# Editing a minibinder against a bacterial FeoA-like domain

The target is a bacterial ferrous iron transporter FeoA-like domain-containing protein.

Target sequence: MNPLTASILPLCQLPAGESGRIRELAGNPQFCQRVRELGFGESAVVRKIGGRGPFVCAVNGNRIALNHDAAMNIFVELLARRA

Starting design: HHPPPPLIEVKVLMEDEMSDEELEEFVRNLVRLMMAIVEEAEERGERVRIRIKVVASDRLMRRFKRAVRRFIRRNGDEIPPEVIEALRRFLRSV

Folding the sequences together gives this model.
């Protein structure tokens, strides 16, 4: 399959103010299960607010704080910002 | 319409492998996030309630709760009541 993922990056590298759609969870099964428990699963759109520990994002109007290891294992497709 | 102030949920996801220093910094910055939420609401003339939901391994959860208790002991007088309530409610939950 074509891996055109030029805009795919780990959540820890998403710049503040940018948004991304979750495409892949790379952690172990327990981590992936935890991500899904938060409603933070594949195809969710996240907006980076800022921070580095915690990394702070918005998802569906909720604030999500992640440590670095969590943010490294969530891969997002960068989306064009819309105001 | 709901008469109580809006409830803002802050979700926290931590993967294993944090040093004690990282965990203390994480708690400090999580509190700053919640304080910013309160400040933004105050700028609009609004009150908010905050609730946190934390997902982590059992071991990291225990360490996180300990760091939260320590933070409250050291800084509790400087933290808005909405944030203190969120932290104490979290500590009472299982």
């Amino acid at each position: 399959m074509n891996p055109l993922t030029a805009s795919i990056l780990p959540l820890c590298q998403l710049p503040a103010g940018e948004s991304g759609r979750i495409r892949e969870l790379a952690g172990n099964p327990q981590f992936c299960q935890r991500v899904r428990e938060l409603g933070f699963g594949e195809s969710a759109v996240v907006r980076k607010i800022g921070g580095r520990g915690p990394f702070v994002c918005a998802v569906n109007g909720n604030r999500i704080a992640l440590n670095h290891d969590a943010a490294m294992n969530i891969f997002v497709e960068l989306l064009a910002r819309r105001a | 319409h709901h008469p109580p102030p809006p409830l803002i949920e802050v979700k926290v996801l931590m993967e294993d492998e944090m040093s004690d220093e990282e965990l203390e910094e994480f708690v400090r910055n999580l509190v700053r996030l919640m304080m910013a939420i309160v400040e933004e609401a105050e700028e609009r003339g609004e009150r908010v309630r905050i609730r946190i939901k934390v997902v982590a391994s059992d071991r990291l959860m225990r360490r996180f709760k300990r760091a939260v208790r320590r933070f409250i002991r050291r800084n509790g007088d400087e933290i808005p009541p909405e944030v203190i309530e969120a932290l104490r409610r979290f500590l009472r939950s299982v």

The 94-residue minibinder pairs its first strand with the target strand running through R63 and A65. The binder's first helix lies across target G53, P54 and V56, while its second strand meets target R34 and L38. Every structure and binding effect here is a model's best guess, computed rather than measured. Each mutant is an edit of the binder, built on the running best and compared with it.

## The first helix and the paired strand

F26->Y adds a hydroxyl to a helix residue lying against target G53, P54 and A65 through N67. Engagement with the target likely fades. The tyrosine hydrogen-bonds to the backbone of target A65, but that may not repay the cost of burying a polar group.

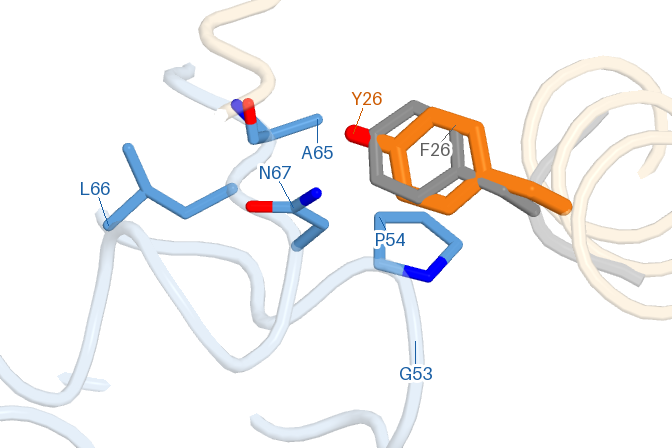
F26->Y beside target P54, A65 and N67, with the old side chain gray, the new one orange and target residues blue. Dashes in these pictures mark polar contacts in a single prediction; the discussion ignores those that don't recur across predictions.

L13->R changes a strand residue nestled among target R34, V35, L38, L66 and A70. The result is predicted to bind far more loosely than the running best. The model cannot place it reliably, probably because this largely hydrophobic pocket cannot accommodate a long, charged side chain.

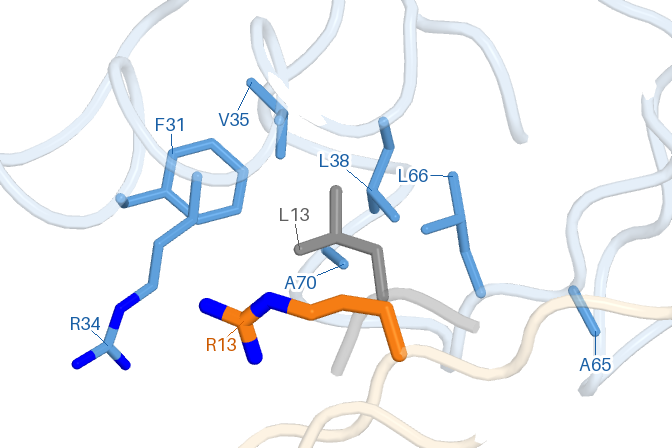
L13->R with target F31, V35, L38 and L66.

## The loop and the helix face

E15->G removes a side chain that touches target F31, D69 and A70 and forms a salt bridge with target R34. The predicted call is a gain, and this mutant becomes the running best. Glycine keeps the backbone hydrogen bond to target N67, while binder D16 and E17 now reach target D69. A smaller, more flexible residue may let the loop settle closer.

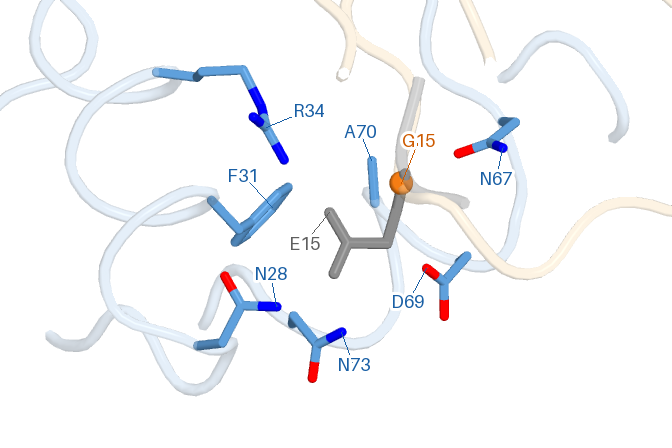
E15->G with target F31, R34, N67 and D69.

E40->Q neutralizes a helix residue that initially paired with target R63 but now only grazes it. Binding is likely on par with the running best, which stays. Glutamine makes no lasting contact, suggesting that this charge contributes little.

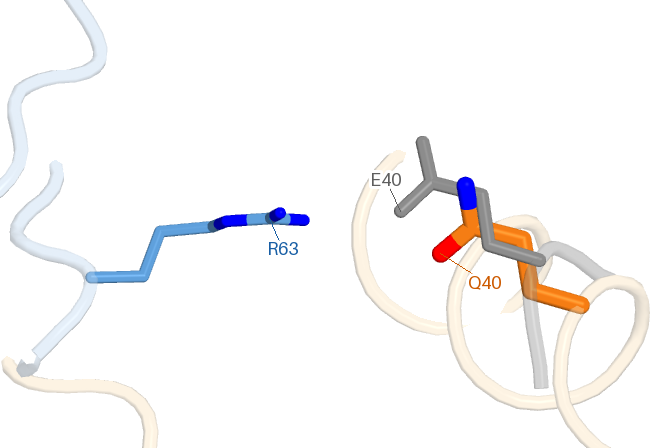
E40->Q near target R63.

D16->H/N29->W/K53->F alters the loop, helix and second strand. D16 hydrogen-bonds through its backbone to target D69, N29 meets target G53 and P54, and K53 touches target L38. Engagement likely falls sharply. No dependable binding arrangement emerges, and the blame cannot be assigned to any one edit.

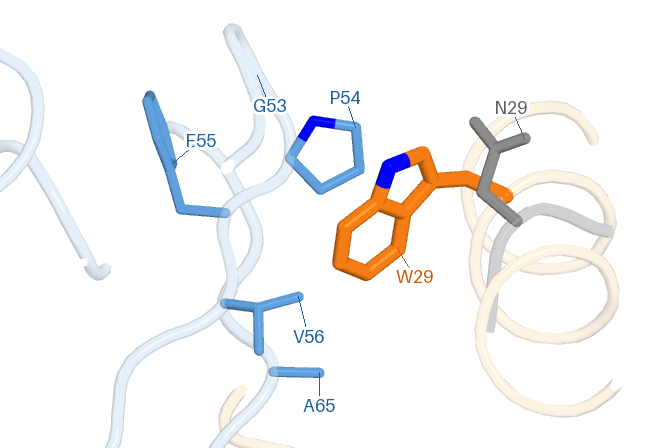
N29->W with target G53, P54 and V56.

D16->G strips the side chain from the residue whose backbone bonds to target D69. The mutant is expected to bind about as tightly as the running best and is set aside. That bond survives, although binder E17 loses hold of target D69, so the aspartate side chain seems dispensable.

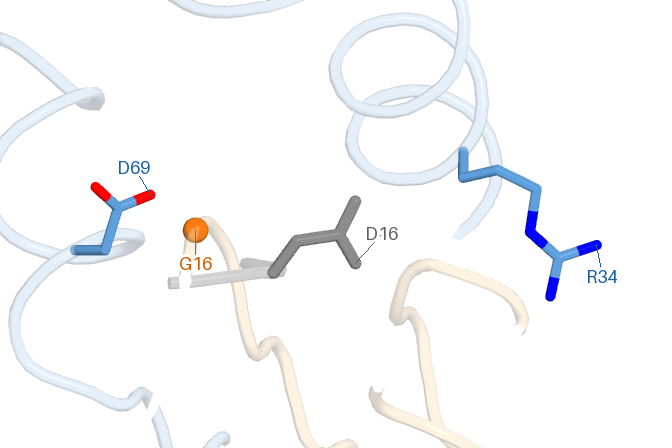
D16->G with target R34 and D69.

N29->Y replaces an asparagine that touches target P54 and hydrogen-bonds to the backbone of target G53. The predicted call is no change, so N29 stays. The ring rests against target P54 and V56, perhaps making up for the lost bond.

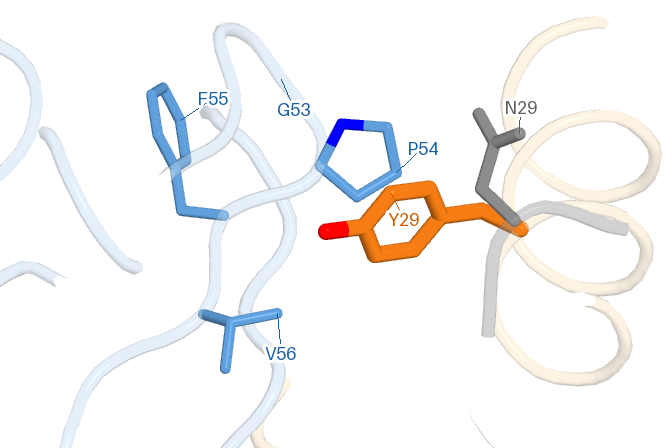
N29->Y with target G53, P54 and V56.

## The strand and its hydrophobic pocket

L13->F puts a ring where leucine now touches target F31, V35, L38, L66 and A70. Binding is likely far looser than for the running best. Phenylalanine keeps the same neighbors and backbone bonds, so the contacts do not explain the loss. Its rigid bulk may strain the fit.

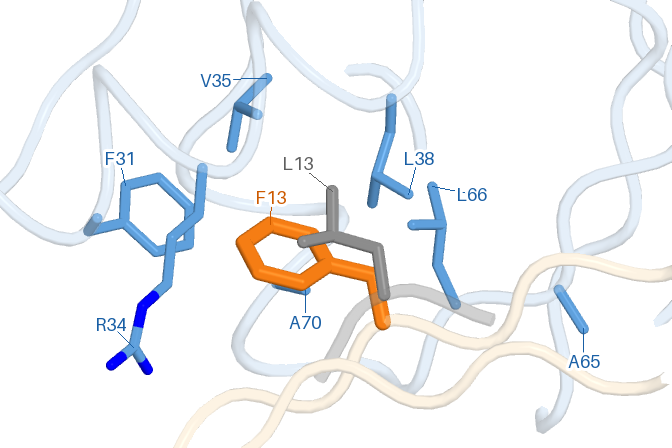
L13->F among target F31, V35, L38 and L66.

V12->M lengthens a strand residue that only brushes target L38 and A65. Engagement likely weakens greatly. Methionine adds no contact, and binder F26 loses touch with target A65. The longer chain may disturb how the binder's helix sits against its strand.

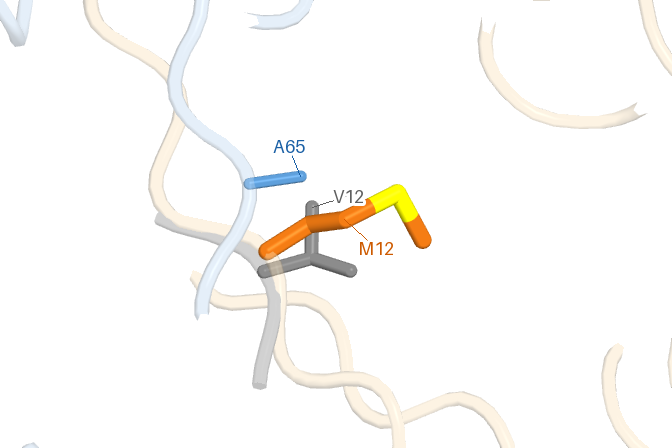
V12->M near target A65.

L13->V shortens the leucine that fills the pocket. The result is predicted to be a looser binder. Valine retains the strand pairing and touches target F31 and L66, but no longer reaches target V35, L38 or A70, probably leaving the pocket underfilled.

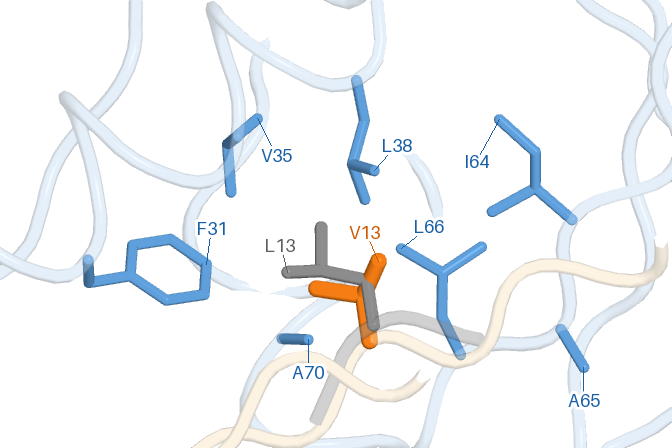
L13->V among target F31, V35, L38 and L66.

L13->M swaps the same pocket leucine for an unbranched chain. The predicted call is a large loss. Methionine picks up target R34 but leaves target L66 and A70, and binder F26 loses target A65. Shape appears to matter here as well as hydrophobicity.

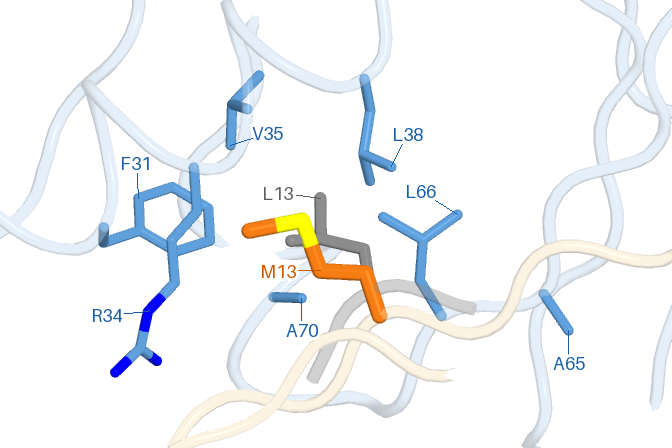
L13->M among target R34, V35, L66 and A70.

## Around the loop

D16->H/E25->L/L33->M changes the loop residue bonded to target D69, a helix residue skimming target G53, and another resting on target V56. Binding is likely looser than for the running best. The new residues keep those contacts, but binder E17 loses its backbone bond to target D69 and binder F26 parts from target A65. The responsible edit is unclear.

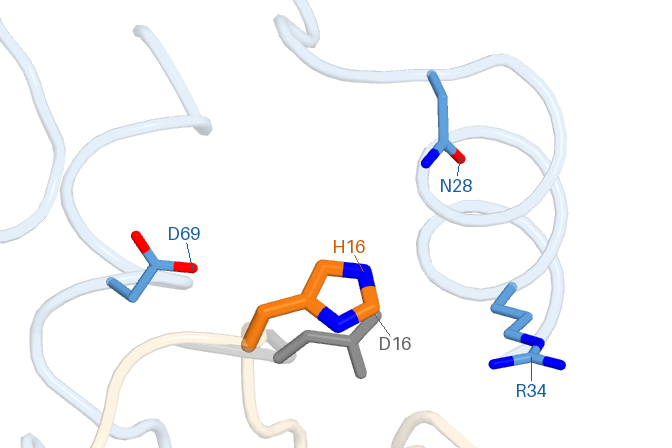
D16->H with target N28, R34 and D69.

G15->A adds a methyl group to the glycine whose backbone bonds to target N67. Engagement likely fades. Alanine touches target F31, D69 and A70, as glutamate did, while binder D16 and E17 lose their backbone bonds to target D69. Even a small side chain seems to hold the loop away.

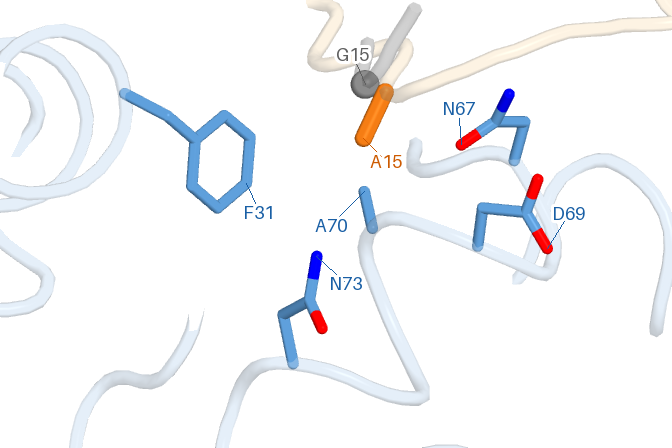
G15->A with target F31, N67, D69 and A70.

## Along the strand and helix

K11->A trims a lysine that lies against target L38 and I64 and pairs through its backbone with target R63 and A65. The mutant is predicted to bind more tightly and becomes the running best. Alanine preserves the pairing and touches target F40 and I64. Binder L13 trades target L38 for I64, and binder V55 reaches target F31. Removing a long, charged chain probably lets these hydrophobic surfaces fit better.

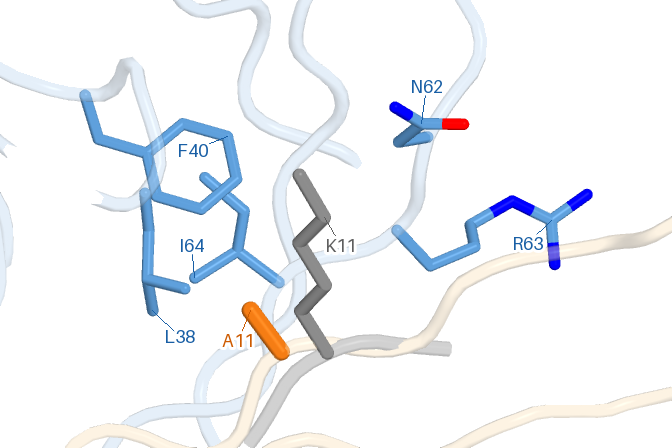
K11->A with target L38, F40 and I64.

A11->G/L13->I/N29->G changes the alanine beside target F40 and I64, the leucine now touching target V35, I64 and L66, and the asparagine at target G53 and P54. The predicted call is a gain, and all three edits carry forward. G11 keeps only the backbone pairing, G29 hardly meets target P54, and binder L33 gains target R63. I13 adds target F31, L38, F40 and A70, possibly using room freed at position 11, though no edit can be credited alone.

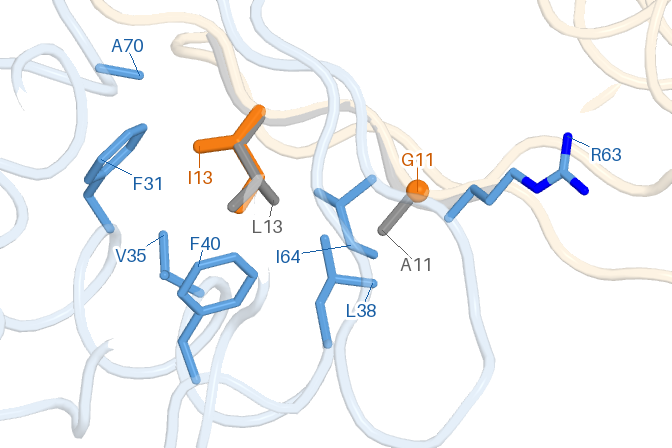
L13->I and A11->G with target F31, L38, F40 and I64.

F26->M removes the ring lying against target P54, A65, L66 and N67. Binding is likely far looser than for the running best. Methionine holds no stable contact and the binder docks differently, suggesting that the ring anchors the helix.

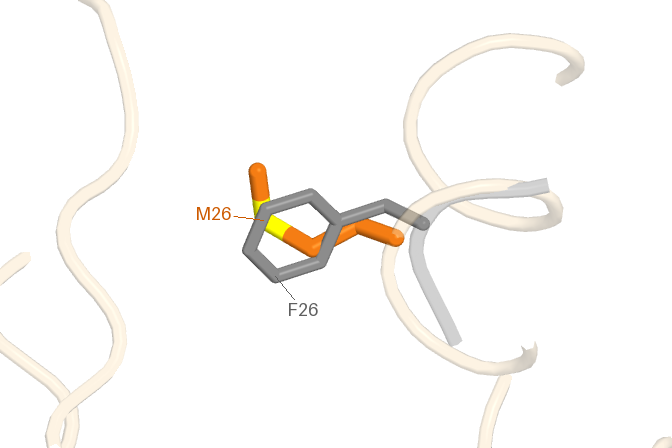
F26->M, with the old binder laid onto the new pose and no target residue close enough to draw.

M14->L changes a strand residue touching target N67. Engagement likely remains steady, and M14 stays. Leucine makes the same contact, so either hydrophobic side chain seems to serve.

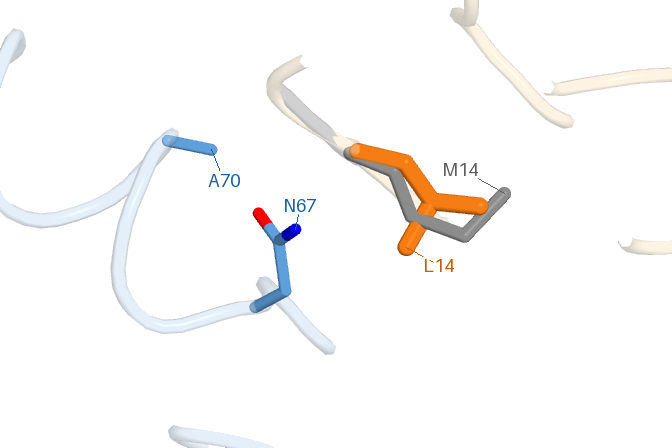
M14->L with target N67 and A70.

## The whole interface

The best design overall carries K11->G/L13->I/E15->G/N29->G. It is predicted to bind far better than the start, with a confidently modelled interface.

Final design: HHPPPPLIEVGVIMGDEMSDEELEEFVRGLVRLMMAIVEEAEERGERVRIRIKVVASDRLMRRFKRAVRRFIRRNGDEIPPEVIEALRRFLRSV

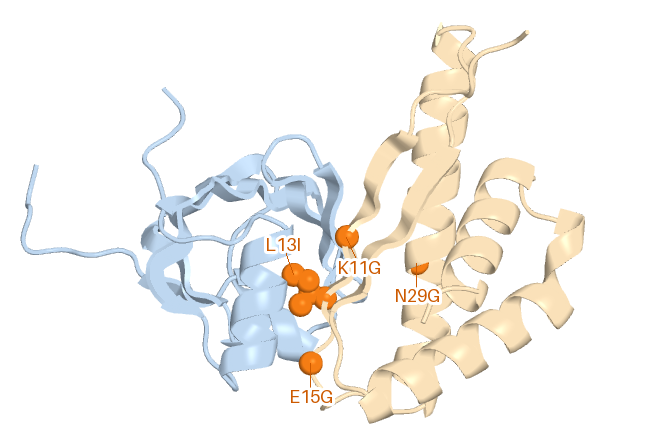
The final complex, with the target pale blue, the binder pale orange and side chains that differ from the start as orange spheres.

The predictions favor a binder strand paired with target R63, A65 and N67, with a small residue at binder position 11. Position 13 needs a branched aliphatic side chain long enough to fill the pocket around target F31, V35, L38 and L66. Leucine serves, as does isoleucine in the company of G11 and G29, whereas arginine, phenylalanine, methionine and valine fare worse.

Glycine is favored at binder position 15, apparently letting the loop backbone reach target D69, and phenylalanine at 26, against target P54 and A65 through N67. Binder positions 14, 16, 29 and 40 tolerate the single edits tried. The predictions argue against methionine at 12, a side chain at 15, and adding a hydroxyl to the ring at 26 or giving that ring up.